# Reading a minibinder's interface with an Rrf2 family regulator

The starting design is a 72-residue helical minibinder against an Rrf2 family transcriptional regulator from unclassified Nitrospirota.

Target sequence, possibly a single domain: MYFSAKGEYGIMAVLDLALTNGSAPVQAKAIADRQGIPLRFLEHILRALRHAGLVESARGAHGGYRLAKPASEIRIGDVIQAVDGPIAMPARVLPRLRNGNGHRTSHGSLVQGVWVEVKASVLETLNRTTLADLCHRARDLEAQRVLMYHI

Starting binder: SEKLIKFLKEVRKHIRHLKEIIIQGRALYNKAKRSGLASEEELEEIKKWTAEVFRDELQDLRQAIIDYRASL

A model of the two together, with the target as the first chain:
Amino acid sequence: MYFSAKGEYGIMAVLDLALTNGSAPVQAKAIADRQGIPLRFLEHILRALRHAGLVESARGAHGGYRLAKPASEIRIGDVIQAVDGPIAMPARVLPRLRNGNGHRTSHGSLVQGVWVEVKASVLETLNRTTLADLCHRARDLEAQRVLMYHI
Amino acid sequence: SEKLIKFLKEVRKHIRHLKEIIIQGRALYNKAKRSGLASEEELEEIKKWTAEVFRDELQDLRQAIIDYRASL
Repeated sequence: MYFSAKGEYGIMAVLDLALTNGSAPVQAKAIADRQGIPLRFLEHILRALRHAGLVESARGAHGGYRLAKPASEIRIGDVIQAVDGPIAMPARVLPRLRNGNGHRTSHGSLVQGVWVEVKASVLETLNRTTLADLCHRARDLEAQRVLMYHI
Repeated sequence: SEKLIKFLKEVRKHIRHLKEIIIQGRALYNKAKRSGLASEEELEEIKKWTAEVFRDELQDLRQAIIDYRASL
């Protein structure tokens, strides 16, 4: 998986909140049970998401959670950054090339530039996808399953 | 007193949560290891995350003790 476990569970948590889509807050235990996320770890994630302004605790300390803004305004990159920090690219760094004098890494600067561009492209892709987009895909898949049962 | 009872209940809650964090972190690590798909880096990340969650719960417990002492 390209995301860390923390990042993946963060996306699953906000998606569960978006798909549950009620006026009532959702209890952390309910999310944990549906998604198979360990409860103590989910609450740690929900705290991070709340600090980032992506979810809010609804009425009372034990009332539950809901999205703090519309799913269309939540980008997947925002969720990852909230729970995991800035997106780190796995780097398979080629050995630094030397230009024959043994002192410069001018080709290393060019390779580093490529990694910067790759990182920017990944962030752009993650930030083009909203939580609303994932909600639509999830609902479409569920509608297809229901249709299969009504042959 | 009512303050002391509430404090002791809160301490018991945090102790229960600390135990749960260890159990759940171990289960998460073992599930990832048994899959055969987790790299050493991913397994280490689970350990670090477990330590993070544990440390944050300890800080919450410490804060509860501070708040109780301030209320006396």

All structures and binding effects described here are predicted by computation, not measured in a laboratory.

On the binder's first helix, H17, E20, I21 and Q24 gather around target R40. On its second, W49 lies among target A5, K6, Y9, F41 and I45, while E52, D56 and D60 meet target K6, H44 and R47, respectively.

Each candidate mutates the reference, the best binder so far, and is compared with it.

## 1. H17R and W49M

Q: Do H17R and W49M weaken or strengthen the predicted grip on the target?

A: They weaken it greatly. Binder H17 hydrogen-bonds to target R40, and W49 fills a largely hydrophobic patch, but the candidate has no reliable pose. Charge repulsion and a lost ring are both plausible causes.

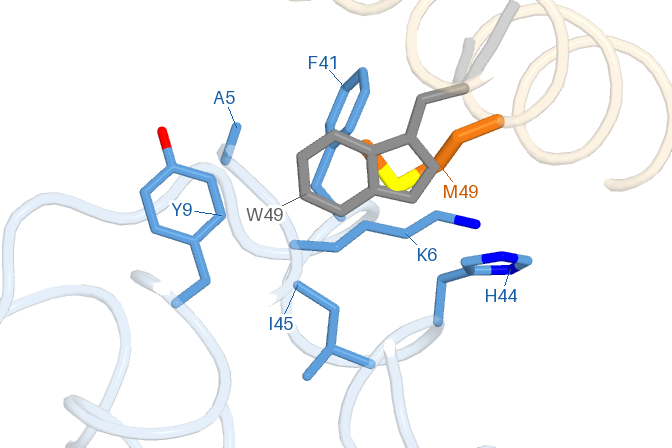
W49M beside target A5, K6, Y9, F41, H44 and I45, with the old side chain gray, the new one orange and target residues blue. Here and below, any dashes link polar atoms that lie close in one sampled model; the description keeps to bonds found in a majority of the models.

## 2. E42L and F54Y

Q: Is the interaction likely to be reinforced by E42L and F54Y?

A: Yes, likely reinforced, and this candidate becomes the reference. Binder E42 only grazes target M1, and neither L42 nor either ring at 54 makes lasting contact. Binder E45 gains a hydrogen bond to the backbone of target A5, so the benefit may be indirect.

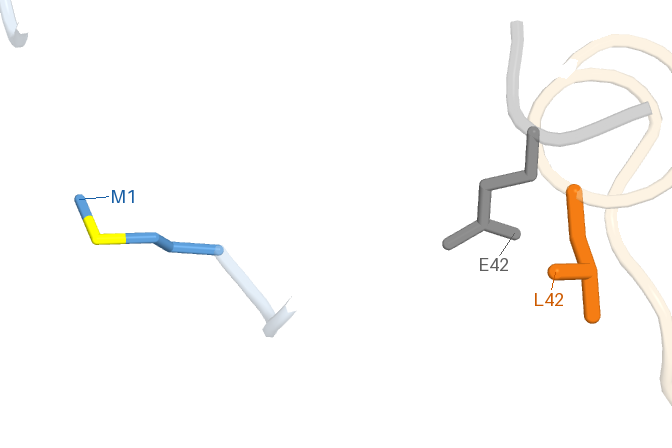
E42L near target M1.

## 3. Q24L and E52F

Q: Do Q24L and E52F improve or worsen predicted binding?

A: They worsen it sharply, leaving no dependable pose. Binder Q24 hydrogen-bonds to the backbone of target R40, and E52 forms a salt bridge with target K6. Hydrophobic side chains can supply neither interaction.

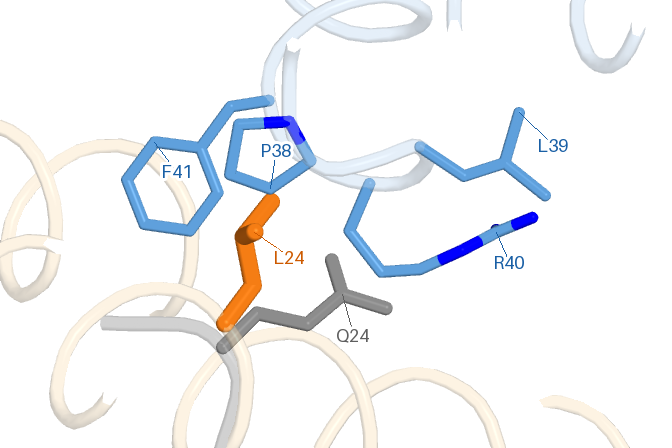
Q24L, overlaid on the reference pose, with target P38, L39, R40 and F41.

## 4. H17N and W49M

Q: Is predicted binding preserved, improved or reduced following H17N and W49M?

A: Reduced. Binder N17 keeps the hydrogen bond to target R40, but M49 loses tryptophan's contacts with target I45 and H44. Binder E52 and D56 also lose interactions with H44, though E57 gains a hydrogen bond to it. The milder loss than in candidate 1 suggests that position 17 tolerates asparagine better than arginine, although the references differ.

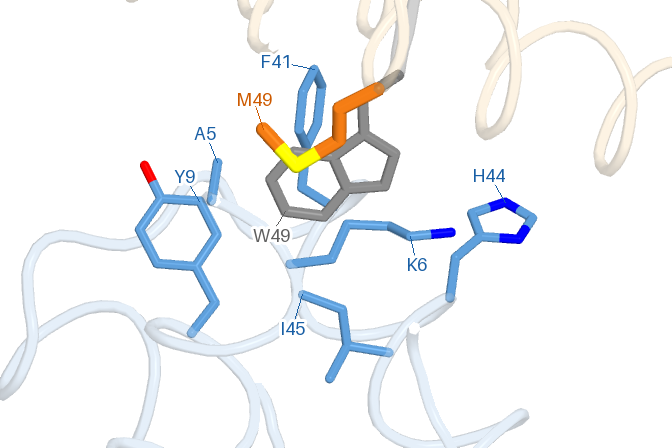
W49M among target A5, K6, Y9, F41, H44 and I45.

## 5. Q24E and E41A

Q: Is the modelled grip weaker or stronger with Q24E and E41A?

A: Much weaker. Binder E24 retains glutamine's packing on target P38, R40 and F41 and its backbone hydrogen bond, while binder position 41 has no stable contact before or after. The contacts do not explain this loss.

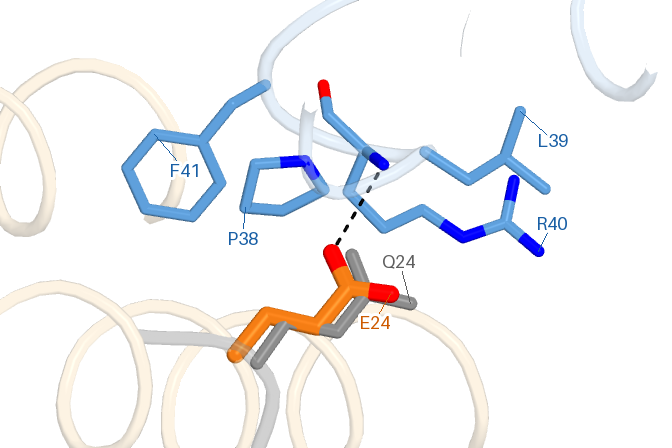
Q24E beside target P38, L39, R40 and F41.

## 6. S39F and E52Q

Q: Are S39F and E52Q likely to reinforce the interaction?

A: No, they likely undermine it severely, and no convincing pose emerges. Binder S39, in a loop, just brushes target Y2, and phenylalanine adds considerable bulk there. Glutamine at 52 lacks the charge for the salt bridge with target K6. Either change could be responsible.

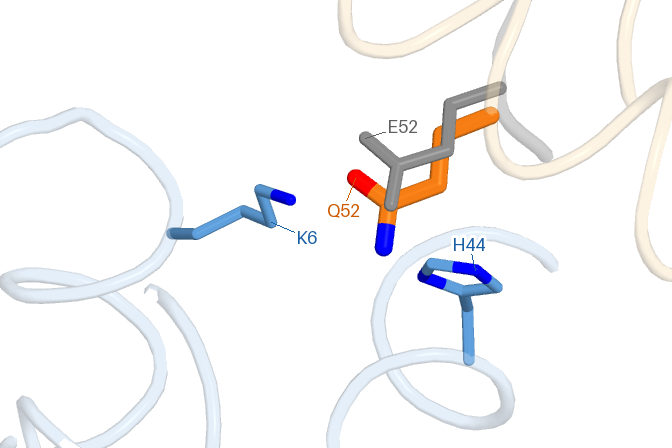
E52Q, overlaid on the reference pose, with target K6 and H44.

## 7. H17R and V53L

Q: Is binding expected to improve or worsen with H17R and V53L?

A: To worsen greatly. Binder R17 trades a hydrogen bond to target R40 for a close approach of like charges. Binder L53 still rests on target F41 and H44, but the pose shifts. Binder E52 and D56 lose interactions with H44, and D60 loses its salt bridge to target R47.

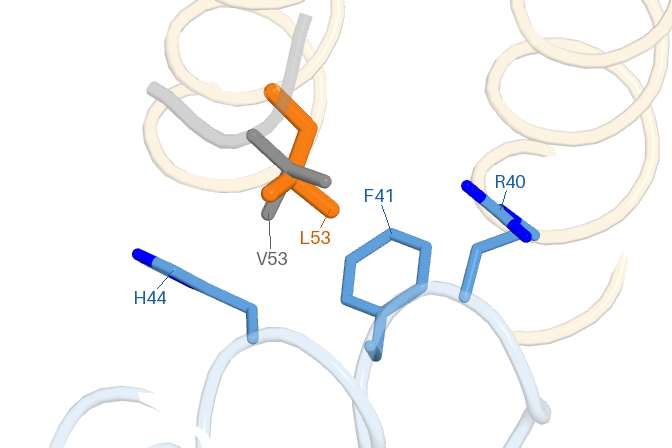
V53L beside target R40, F41 and H44.

## 8. Q24R and E41D

Q: Following Q24R and E41D, is computed binding preserved, improved or reduced?

A: Greatly reduced, with no trustworthy pose. Binder E41 has no lasting contact to lose, so suspicion falls on position 24, where a long, positive side chain would sit against target R40.

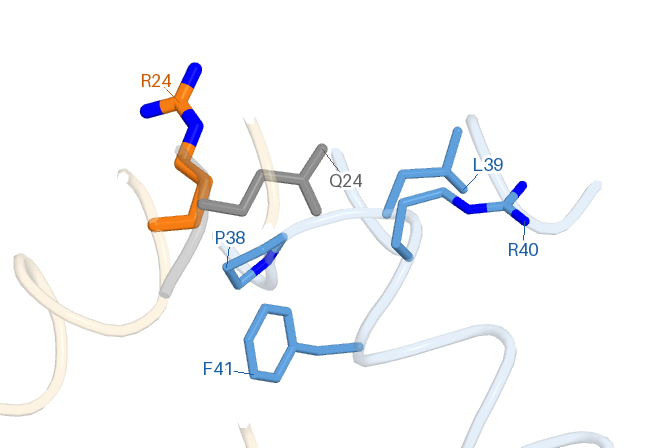
Q24R beside target P38, L39, R40 and F41.

## 9. Q24F and V53H

Q: Do Q24F and V53H loosen or tighten the predicted grip?

A: They loosen it drastically, and the pose is uncertain. Binder Q24 and V53 both lie against target F41, where larger rings may not fit. Phenylalanine also lacks glutamine's ability to hydrogen-bond to the target backbone.

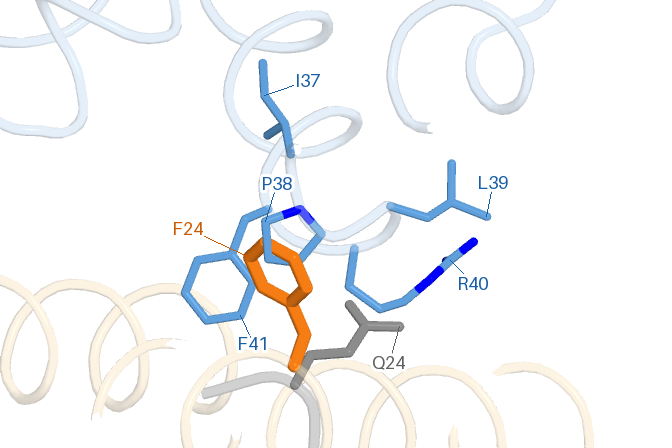
Q24F, overlaid on the reference pose, with target I37, P38, L39, R40 and F41.

## 10. T50W and D60Y

Q: Is reinforcement of the interaction likely from T50W and D60Y?

A: No, it is likely badly undermined, with no credible pose. Tryptophan may crowd target F41, which the small binder T50 touches. Tyrosine cannot reproduce the salt bridge from binder D60 to target R47.

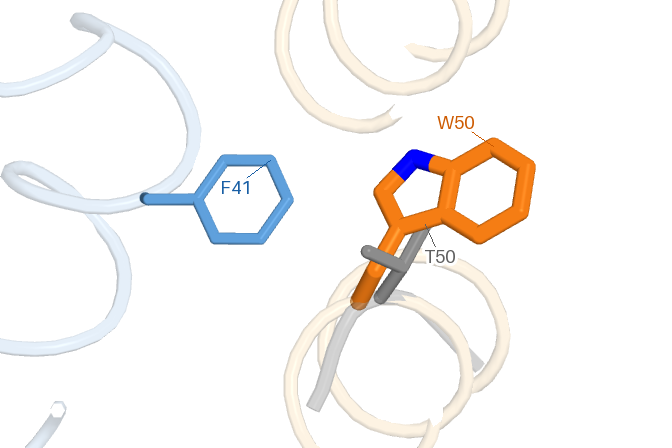
T50W, overlaid on the reference pose, with target F41.

## 11. I21P and E41Q

Q: Do I21P and E41Q make modelled binding better or worse?

A: Far worse, and the binder cannot be placed reliably. Binder I21 leans on target R40 from within the first helix, which proline probably disrupts. Binder E41 has no regular target partner, making its mutation the less obvious cause.

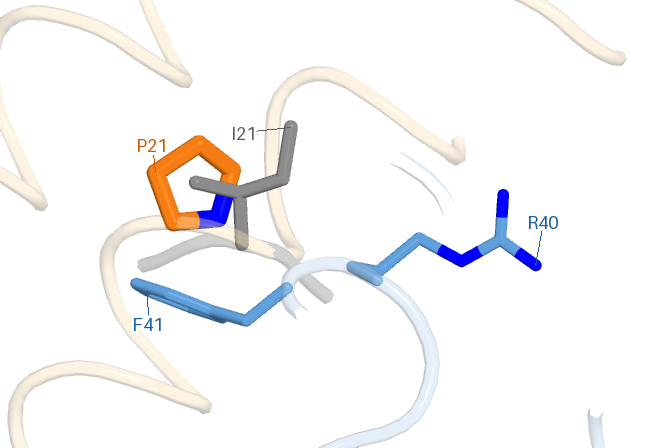
I21P, overlaid on the reference pose, with target R40 and F41.

## 12. V53L and R62K

Q: Do V53L and R62K preserve, improve or reduce predicted binding?

A: They reduce it heavily, and no clear pose remains. Binder R62 makes no sustained target contact, and lysine keeps its charge. Together with candidate 7, this suggests that leucine fits poorly where binder V53 meets target F41 and H44.

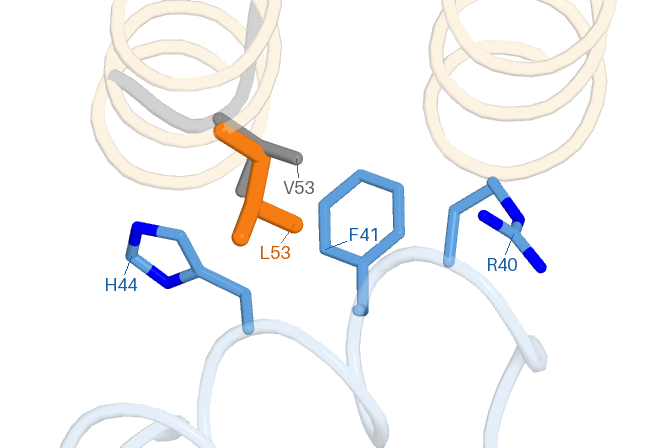
V53L, overlaid on the reference pose, with target R40, F41 and H44.

## 13. I21V and E45D

Q: Do I21V and E45D weaken or strengthen the computed grip?

A: They strengthen it, and both carry into the new reference. Each side chain loses a carbon but keeps its contacts: binder V21 rests on target R40, while D45 touches target S4 and hydrogen-bonds to the A5 backbone. A snugger fit is possible, but the contacts show no cause.

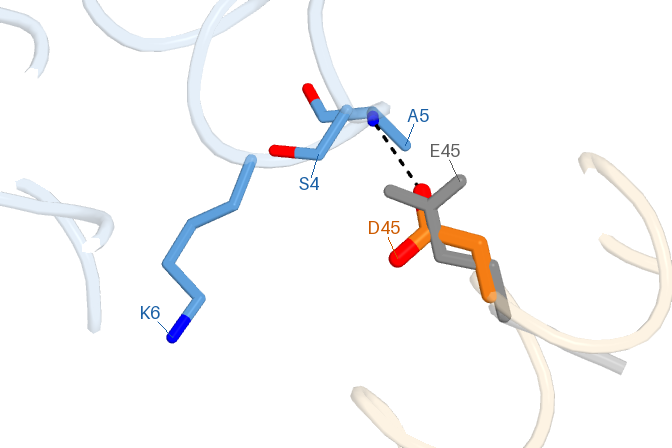
E45D beside target S4, A5 and K6.

## 14. E20R and V21I

Q: Is the interaction likely to be reinforced by E20R and V21I?

A: No, likely undermined severely, with no reliable pose. Binder E20 forms a salt bridge with target R40, and arginine reverses its charge. Earlier references dock with I21, so the reversal is the more probable cause.

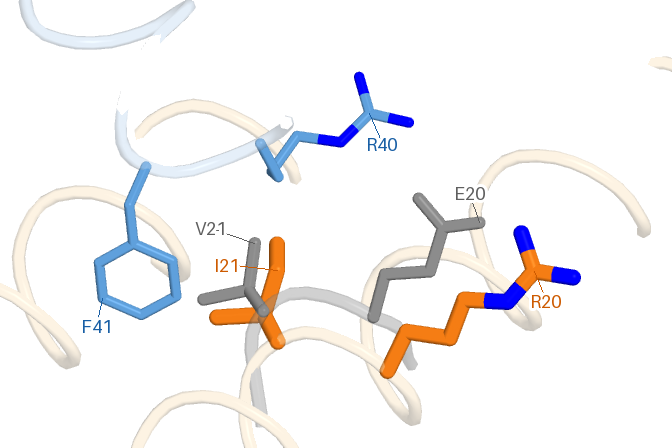
V21I and E20R beside target R40 and F41.

## 15. H17R and D45E

Q: Do H17R and D45E improve or worsen expected binding?

A: They worsen it greatly. Binder E45 keeps aspartate's contacts and adds packing on target A5, while binder L28 loses touch with target Y9. Binder R17 again replaces a hydrogen bond to target R40 with like-charge proximity, the likelier problem because earlier references accommodate E45.

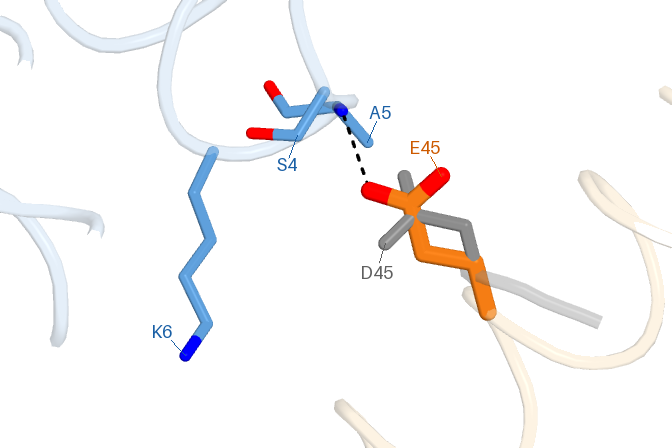
D45E beside target S4, A5 and K6.

## 16. E20K and E41K

Q: Is modelled binding preserved, improved or reduced following E20K and E41K?

A: Sharply reduced, with no dependable pose. Lysine removes the salt bridge from binder E20 to target R40, probably substituting repulsion. Binder E41 rests on target Y2 in this reference, so its reversal may also matter.

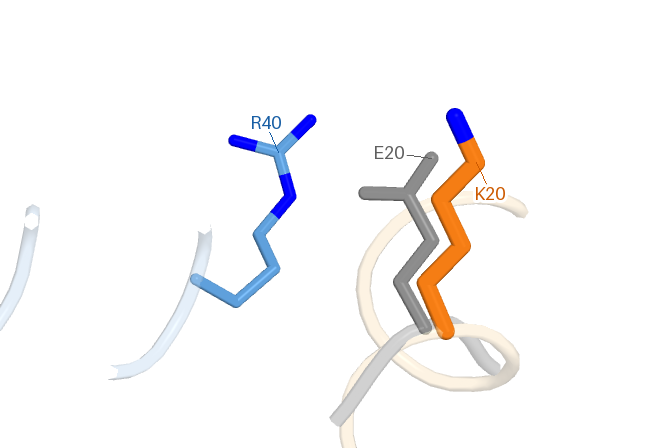
E20K beside target R40.

## 17. T50V and V53A

Q: Is the predicted grip weaker or stronger with T50V and V53A?

A: Much weaker, and the pose is unresolved. Binder T50 and V53 both touch target F41, and V53 also meets target H44. Valine at 50 removes a hydroxyl, while alanine at 53 may leave a gap. Their effects cannot be separated.

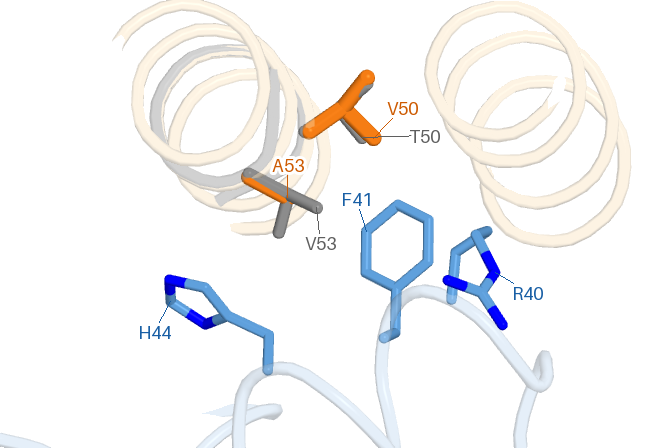
V53A and T50V, overlaid on the reference pose, with target R40, F41 and H44.

## 18. W49F and D56E

Q: Are W49F and D56E likely to reinforce the interaction?

A: Yes, likely so, and both are kept. Binder F49 covers tryptophan's patch, packing on target H44 instead of hydrogen-bonding to it. The longer E56 keeps its hydrogen bond to H44 and reaches target R47 for a new salt bridge.

Binder E52 adds packing on target K6 and a hydrogen bond to H44, and V53 now touches target R40, though L28 loses contact with target P38. Either mutation, or both, may account for the gain.

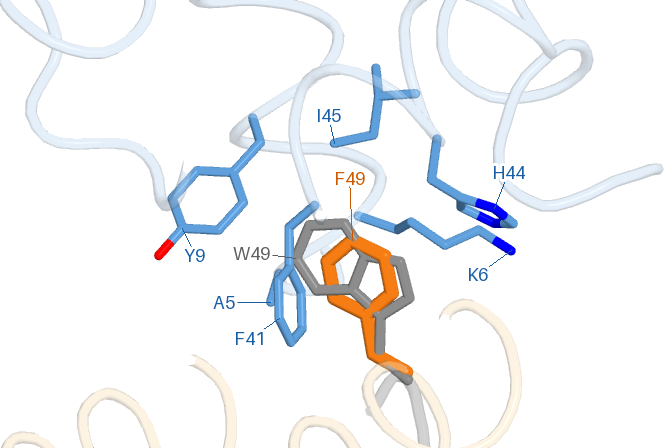
W49F among target A5, K6, Y9, F41, H44 and I45.

## The final design

Candidate 18 is the best overall, carrying I21V, E42L, E45D, W49F, F54Y and D56E. Its interface is confidently modelled, and its predicted binding is far better than the starting design's.

Final binder: SEKLIKFLKEVRKHIRHLKEVIIQGRALYNKAKRSGLASEELLEDIKKFTAEVYREELQDLRQAIIDYRASL

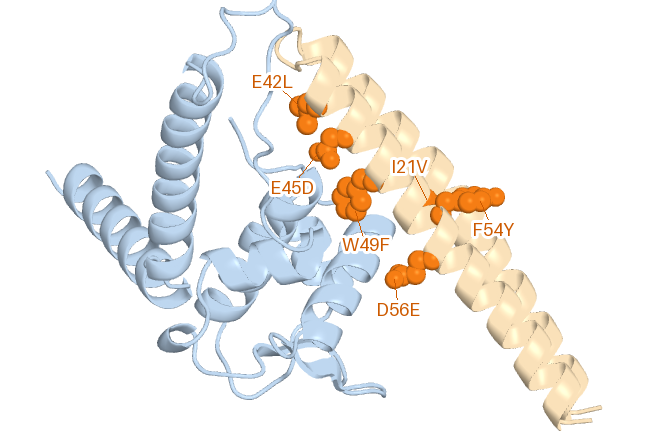
The whole final complex, with the target pale blue, the binder pale orange and side chains that differ from the start as orange spheres.

## What this target wants

Because the mutations come in pairs, these preferences are inferences. Around target R40, the predictions favor a neutral hydrogen-bonding residue such as histidine at binder position 17, an acid at 20, a compact hydrophobic residue at 21 and glutamine at 24.

On the patch around target Y9, F41 and I45, they favor an aromatic ring at binder position 49, with threonine at 50 and valine at 53 against F41. Acids at binder positions 52, 56 and 60 complement target K6, H44 and R47, and aspartate at 45 meets the target A5 backbone.

The predictions argue against positive charge near target R40, proline in the first helix, replacing binder Q24, resizing V53, adding bulk at 50 and removing the acids that form salt bridges.